# Shaping a minibinder for a clan AA aspartic protease

The target is a TIGR02281 family clan AA aspartic protease from a Deltaproteobacteria bacterium.

Target sequence: MRRLLALLGLAAALVATRGRADWSGVGGREVPLQGDGKTWTVRATLNGSVQGQFLLDTGATYCVISQGIARRLGLRTSGEHVTVVTANGQMSVPLVTIRYFDLGSNRARDVKAVVHDSVAPPLDGLLGLSFLNNFAYVIDAKQRVVRLRPGG

Starting binder, 64 residues: MTPRERRALEAAAALARELYGPDVEADLEGGEVAFEPLYVHVRLPFRADGEPYVIDFFFPRSEV

Computed backbone of the complex, before any changes:
């Protein structure tokens, strides 16, 4: 019991030497980004088990998942459809609901997504406003992270 | 600057203090606000631990 408190003293010294480490580690709100500053991708976990890499897109009203991701989630695509506008006109795509959409410890519930193979592998889809608008968030290009806080 | 723009800039400064530390020195006058149809985008210059930042903040419309 008391030996644990002595070990915390060493951890505190390491935190003090970094200055900002405490805020960056809290609750996993900081999520690594990959990309070149113009485009960013991020890892997400869907329904607690299915992982994918998603292109961050504040211009997309819905998240987009590939047909392969939808299959792995066991989602039916025979139900509701929505019309989306593309460069070549309109198309009808399945609209699905993802029960849990996680970026690190940041969970959104009942996230609307369309099912379409919109991006080339290794990407699995788009991270759109149906997820992002559940949060206030910051894109830190210098440290290559997104930091999220639940919307209030 | 409008009252709504000031509220958005202050929200970004508060979030910056939460994420980068309580000693953040925000430059509200140097900030920019764009009210998009589905979200609010704030670009805010600030200093934290002596380092300059210009960071993009994104809020649901309901918060600002």

The site centers on target strand F135 to D140, which pairs with the binder's third strand through backbone hydrogen bonds. The binder's first helix meets target V138, D140, R147 and R149, while its second strand and the preceding loop reach target T58, L129 and N133.

All structures and outcomes here are computed predictions about the interface, not measurements. Each round makes replacements in the baseline, the best binder so far.

## Round 1: F58V

Binder F58, in the third strand, touches target T58, Y137 and I139 and pairs with Y137's backbone. Which way does binding move with F58V?

Result: Predicted binding falls sharply, and the baseline stays. No reliable pose emerges. Valine probably gives up packing that the ring supplies in this design.

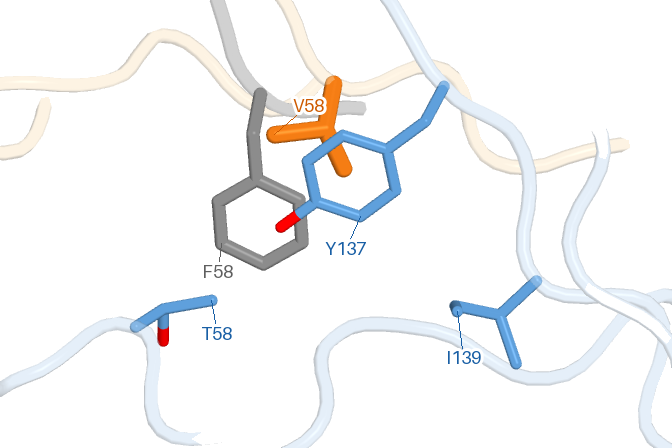
F58V with target T58, Y137 and I139, showing the old side chain in gray, the new in orange and target residues in blue. In every panel, a dashed line is a polar contact in that particular model; the text counts only contacts that most of the models share.

## Round 2: L15W, Y53W, P60Y

Binder L15, in the first helix, contacts target V138 and R149. In the third strand, Y53 grazes target D140 and Q143, and P60 rests on target F135. What is the net effect of these larger aromatics?

Result: A net loss in predicted binding. The placement is uncertain. Crowding is plausible, but no single replacement can be blamed.

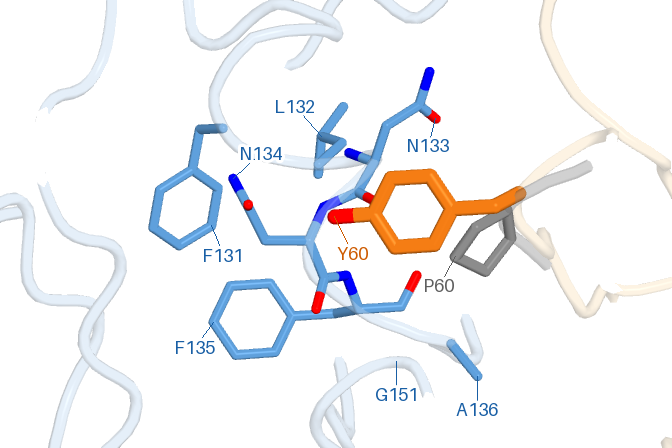
P60Y overlaid on the earlier pose, near target N134, F135 and A136.

## Round 3: L38V, F58H, E63R

Binder loop residue L38 contacts target L129 and N133, and F58 meets target T58, Y137 and I139. Loop residue E63 forms a salt bridge with target R149 and touches G151 and G152 there. Is the variant weaker or stronger?

Result: Much weaker, as modelled, with no dependable pose. Arginine may repel target R149, though its effect is not isolated.

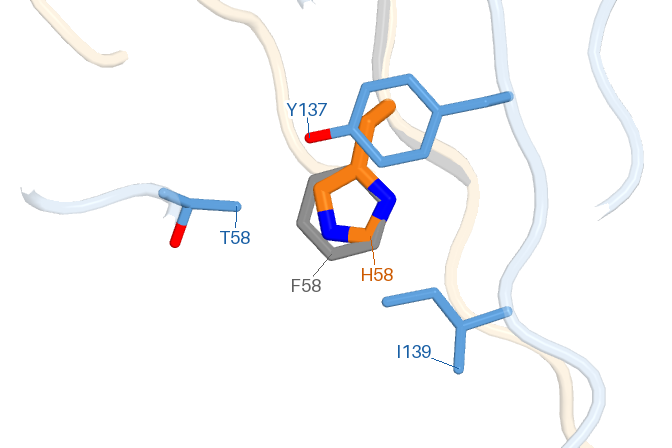
F58H overlaid on the earlier pose, with target T58, Y137 and I139.

## Round 4: Y20R

Binder Y20, in the first helix, hydrogen-bonds to target D140 and R147 and lies against the latter. In which direction does Y20R take binding?

Result: Steeply downward in the prediction. The binder cannot be placed with confidence. A flexible, positive side chain probably substitutes poorly for a ring beside target R147.

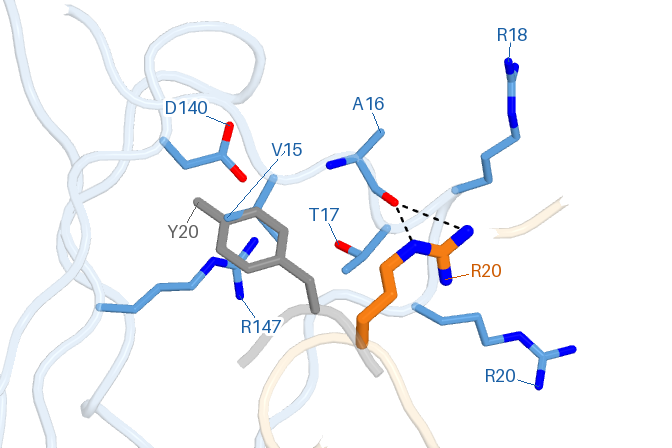
Y20R with target residues including R20, D140 and R147.

## Round 5: Y39K, D56A, E63D

Binder Y39, in the second strand, leans on target T58 and L129. Third-strand D56 pairs backbones with target I139, and E63 engages target R149, G151 and G152. What is the net effect of replacing all three?

Result: A large computed loss, with the complex unresolved. Lost aromatic packing or the shorter acid could contribute.

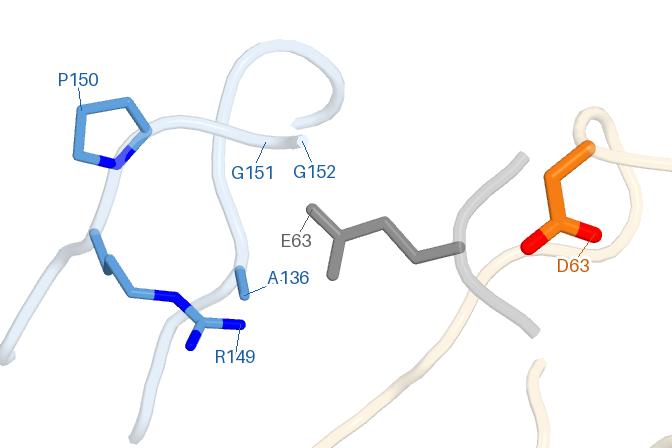
E63D overlaid on the earlier pose, near target R149, G151 and G152.

## Round 6: D49M, D56L, F59A

Binder loop residue D49 has no lasting target contact. In the third strand, D56 pairs with target I139, and F59 covers target A136. Do these replacements weaken or strengthen binding?

Result: They are predicted to weaken it greatly. Without a trustworthy pose the cause is open, although removing binder F59's ring may leave a gap.

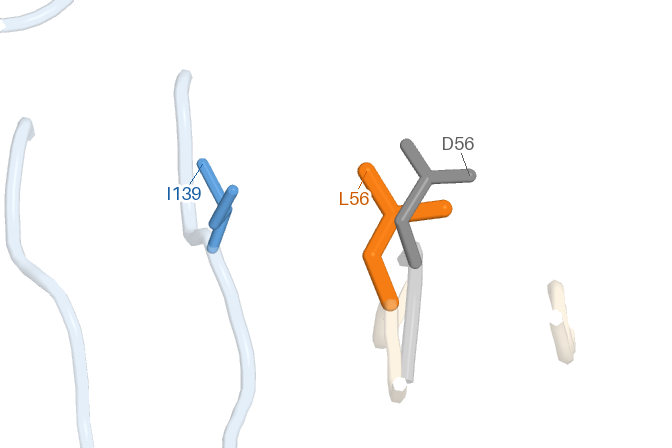
D56L overlaid on the earlier pose, beside target I139.

## Round 7: L19F, G31A, F58V

Binder L19, in the first helix, touches target V138 and R147, while loop residue G31 makes no steady contact. Binder F58 meets target T58, Y137 and I139. Which way does binding move?

Result: Upward. Predicted binding improves, and all three replacements enter the baseline.

Binder F19 keeps leucine's contacts and adds target L148 and R149. V58 retains backbone pairing and packing with target Y137, and A31 stays off the interface. Binder P52 and Y53 gain hydrogen bonds to target K142 and Q143, respectively. Meanwhile, binder L15 loses its packing with target V138, L38 its packing with target L129, and E18 its salt bridge to target R149.

Since F58V alone fared badly, its companions apparently compensate, perhaps through F19's broader surface.

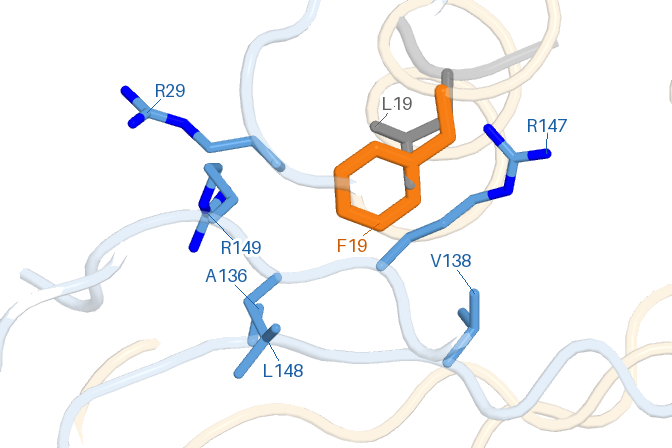
L19F with target residues including V138, R147, L148 and R149.

## Round 8: L38E

Binder L38 now only brushes target L129 and N133. What is the net effect of glutamate in this loop?

Result: A net loss in modelled binding. E38 packs against target L129 and hydrogen-bonds to target N133, but binder Y53 loses its bond to target Q143. These contacts do not clearly explain the loss.

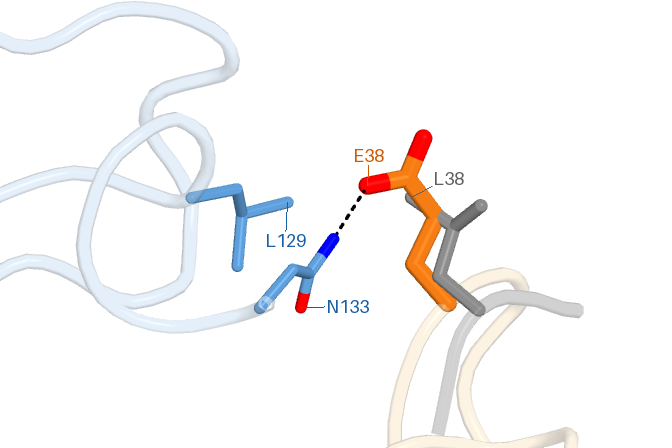
L38E with target L129 and N133.

## Round 9: Y20E

Binder Y20 lies against target D140 and R147, hydrogen-bonding to the former. Is the binder weaker or stronger with Y20E?

Result: Far weaker by prediction, and no convincing pose is found. Glutamate removes the ring and probably brings an unfavorable negative charge near target D140.

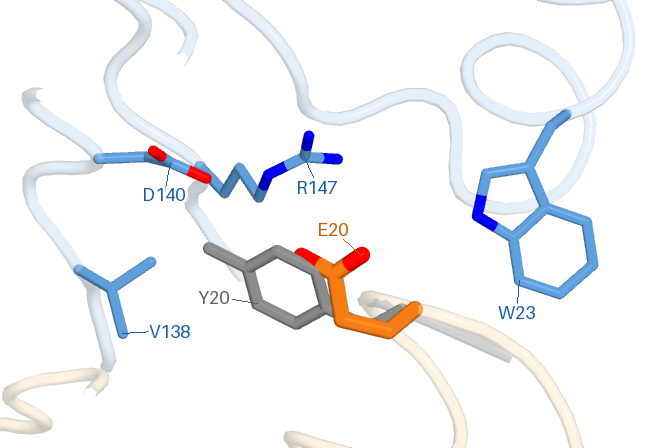
Y20E overlaid on the earlier pose, with target W23, V138, D140 and R147.

## Round 10: A14R

Binder A14 sits in the first helix without steady target contact. Where does A14R take binding?

Result: Sharply downward, as computed. R14 also makes no steady contact, but the pose shifts. Binder L15, E18 and F19 gain contacts with target A136, R149 and Y137, respectively, while Y53 loses its bond to target Q143. The contacts leave so large a drop unexplained.

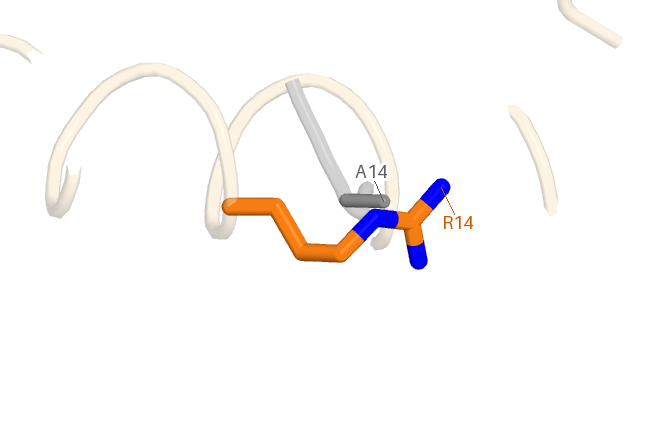
A14R, with no target residue close enough to draw.

## Round 11: Y20F, I55A

Binder Y20 hydrogen-bonds to target D140 and touches target R147. Third-strand I55 rests against target V138 and D140. What is the net effect of trimming both?

Result: A large net loss in predicted binding. F20 contacts target R20, V138 and D140 without the hydrogen bond, and A55 scarcely reaches the target. Binder L15 and E18 gain contacts, while Y53 and P60 each lose some. The missing hydroxyl is a plausible cause, but Y20F is not tested alone.

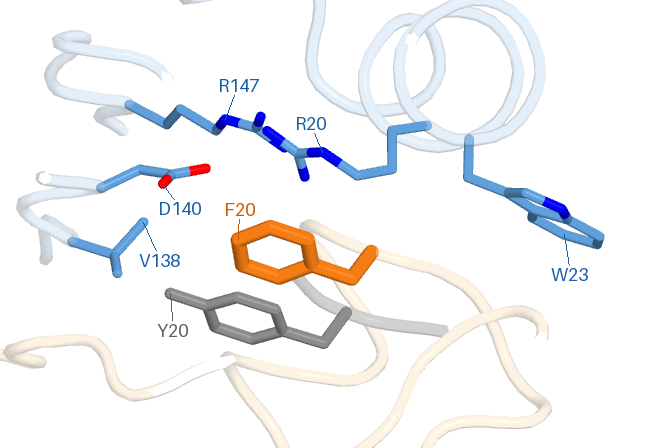
Y20F with target R20, W23, V138, D140 and R147.

## Round 12: H41Q

Binder H41, in the second strand, has no persistent target contact. Does H41Q make binding weaker or stronger?

Result: Much stronger in the prediction, and H41Q joins the baseline. Q41 has no persistent contact either, but the pose shifts and binder L15 gains packing against target A136. The benefit may be indirect, through how the binder sits, as that contact hardly explains its size.

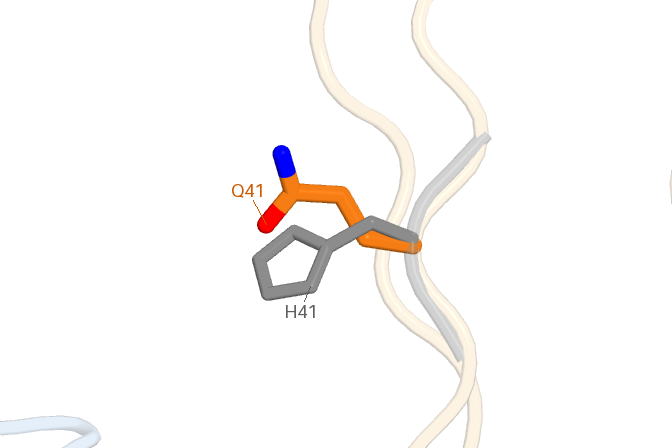
H41Q with the old binder overlaid on the new pose and no target residue close enough to draw.

## Round 13: L38E, I55A

In this baseline, binder L38 packs against target L129 and makes a backbone hydrogen bond to target N133. Binder I55 touches target V138. Which way does this pair move binding?

Result: Upward. Modelled binding improves, and both replacements are kept.

E38 preserves leucine's contacts, while A55 only skims target V138, I139 and D140. The pose shifts: binder E18 regains its salt bridge to target R149, and Y39 gains packing and a hydrogen bond with target T58. Both replacements appeared in earlier losing variants, so their value probably depends on the surrounding sequence and pose.

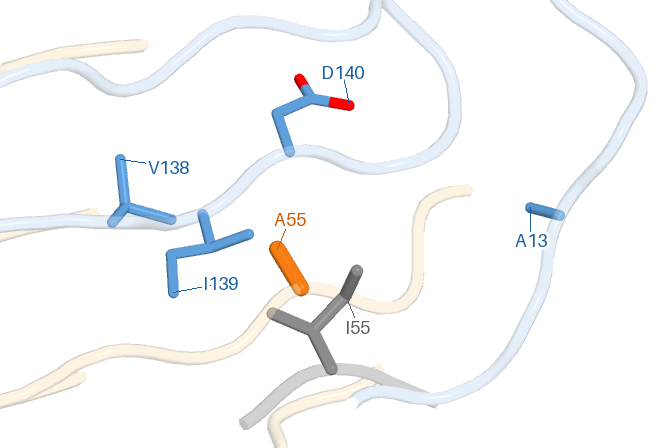
I55A with target A13, V138, I139 and D140.

## Round 14: F57L, E63D

Binder F57, in the third strand, sits on target V138. Binder E63 forms a salt bridge with target R149, packs against target G151 and G152, and hydrogen-bonds to the latter's backbone. What is the net effect of shrinking both?

Result: A net loss in computed binding. L57 still touches target V138, as binder Y20 now does. D63 keeps the salt bridge and hydrogen bond but loses the glycine packing. A looser fit at either position could be responsible.

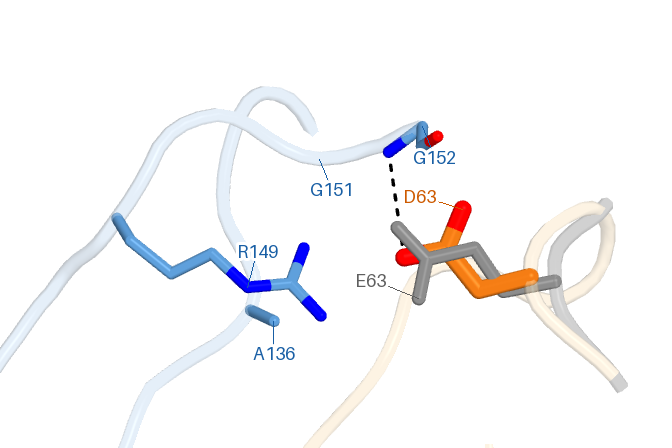
E63D with the old binder overlaid on the new pose, near target A136, R149, G151 and G152.

## Round 15: F19M, F57Y

Binder F19 spans target V138 and R147 to R149, and binder F57 also meets V138. Is the variant weaker or stronger?

Result: Far weaker, as predicted, with no well-defined pose. Losing one ring or adding a hydroxyl to the other may disturb the packing around target V138.

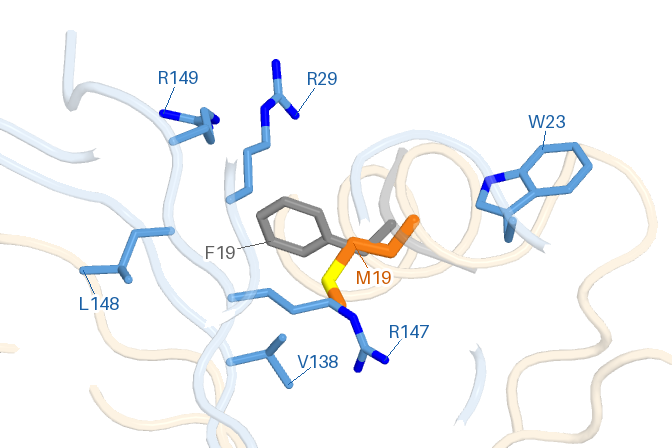
F19M overlaid on the earlier pose, near target V138, R147, L148 and R149.

## Round 16: E51S

Binder E51, in the third strand, forms a salt bridge with target K142. Which way, if any, does E51S move binding?

Result: Predicted binding is about the same, and the baseline keeps E51. S51 hardly reaches target K142. The bridge probably adds little, as is common for charge pairs exposed to water.

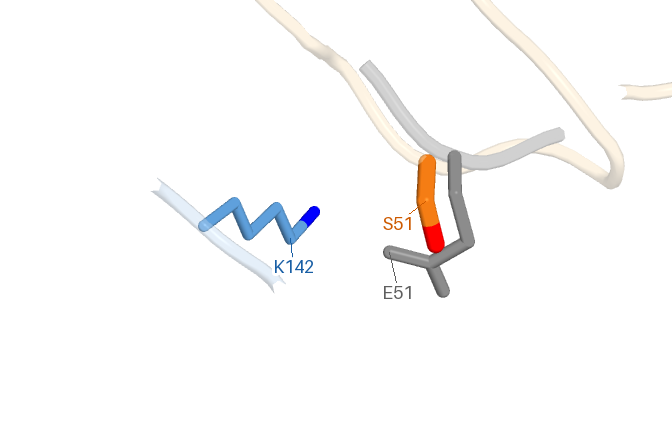
E51S with target K142.

## Round 17: E18M, F57D

Binder E18, in the first helix, packs and forms a salt bridge with target R149, while F57 covers target V138. What is the net effect of replacing both?

Result: A large predicted loss, leaving no credible pose. Methionine cannot form the salt bridge, and aspartate would put a charge against nonpolar target V138. Either may matter.

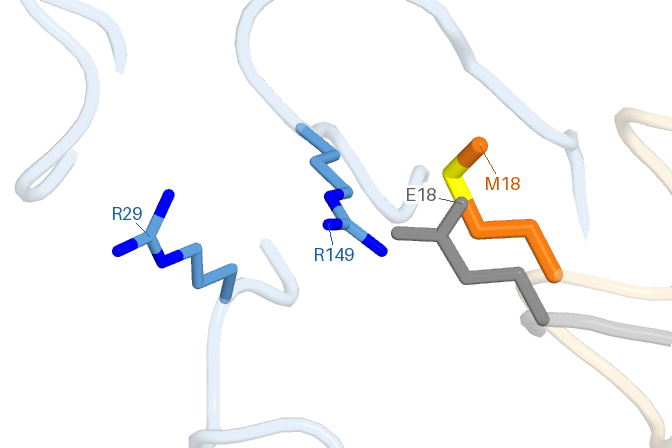
E18M with target R29 and R149.

## What does this target want from a binder?

The best design comes from round 13 and carries L19F, G31A, L38E, H41Q, I55A and F58V. Its predicted binding is far better than the start's, and its interface is modelled with confidence.

Final binder: MTPRERRALEAAAALAREFYGPDVEADLEGAEVAFEPEYVQVRLPFRADGEPYVADFVFPRSEV

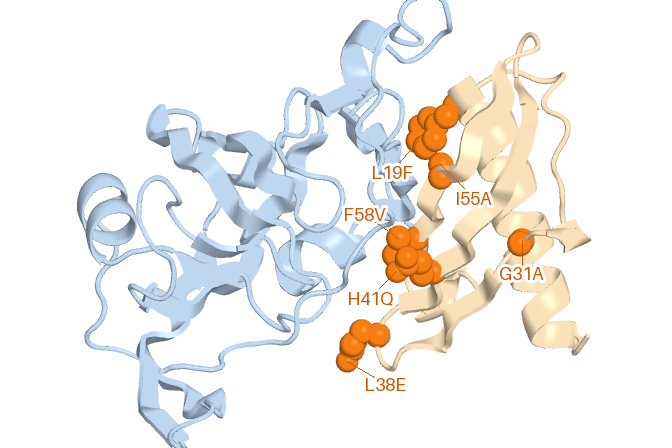
The final complex, with the target pale blue, the binder pale orange and side chains that differ from the start as orange spheres.

The predictions favor a binder strand whose positions 56 and 58 pair backbones with target I139 and Y137. Nonpolar side chains surround this pairing: binder F19 and F57 over target V138, and F59 and P60 over target A136 and F135. At binder position 20 they favor tyrosine, which offers both a ring and hydrogen bonds to target D140 and R147.

Around this center, the favored design brings the glutamates E18 and E63 to target R149, and Y39 to target T58 and L129. Binder E51's salt bridge appears dispensable. Positions without direct contact matter too, with glutamine favored over histidine at binder position 41.

The predictions argue against arginine at binder position 14 and either charge at 20. Less certainly, because the replacements came in groups, they disfavor changing binder F57, trimming F59, or shortening E63 or reversing its charge. Binder V58, E38 and A55 are favored only in particular combinations, so each needs judging in the design that will carry it.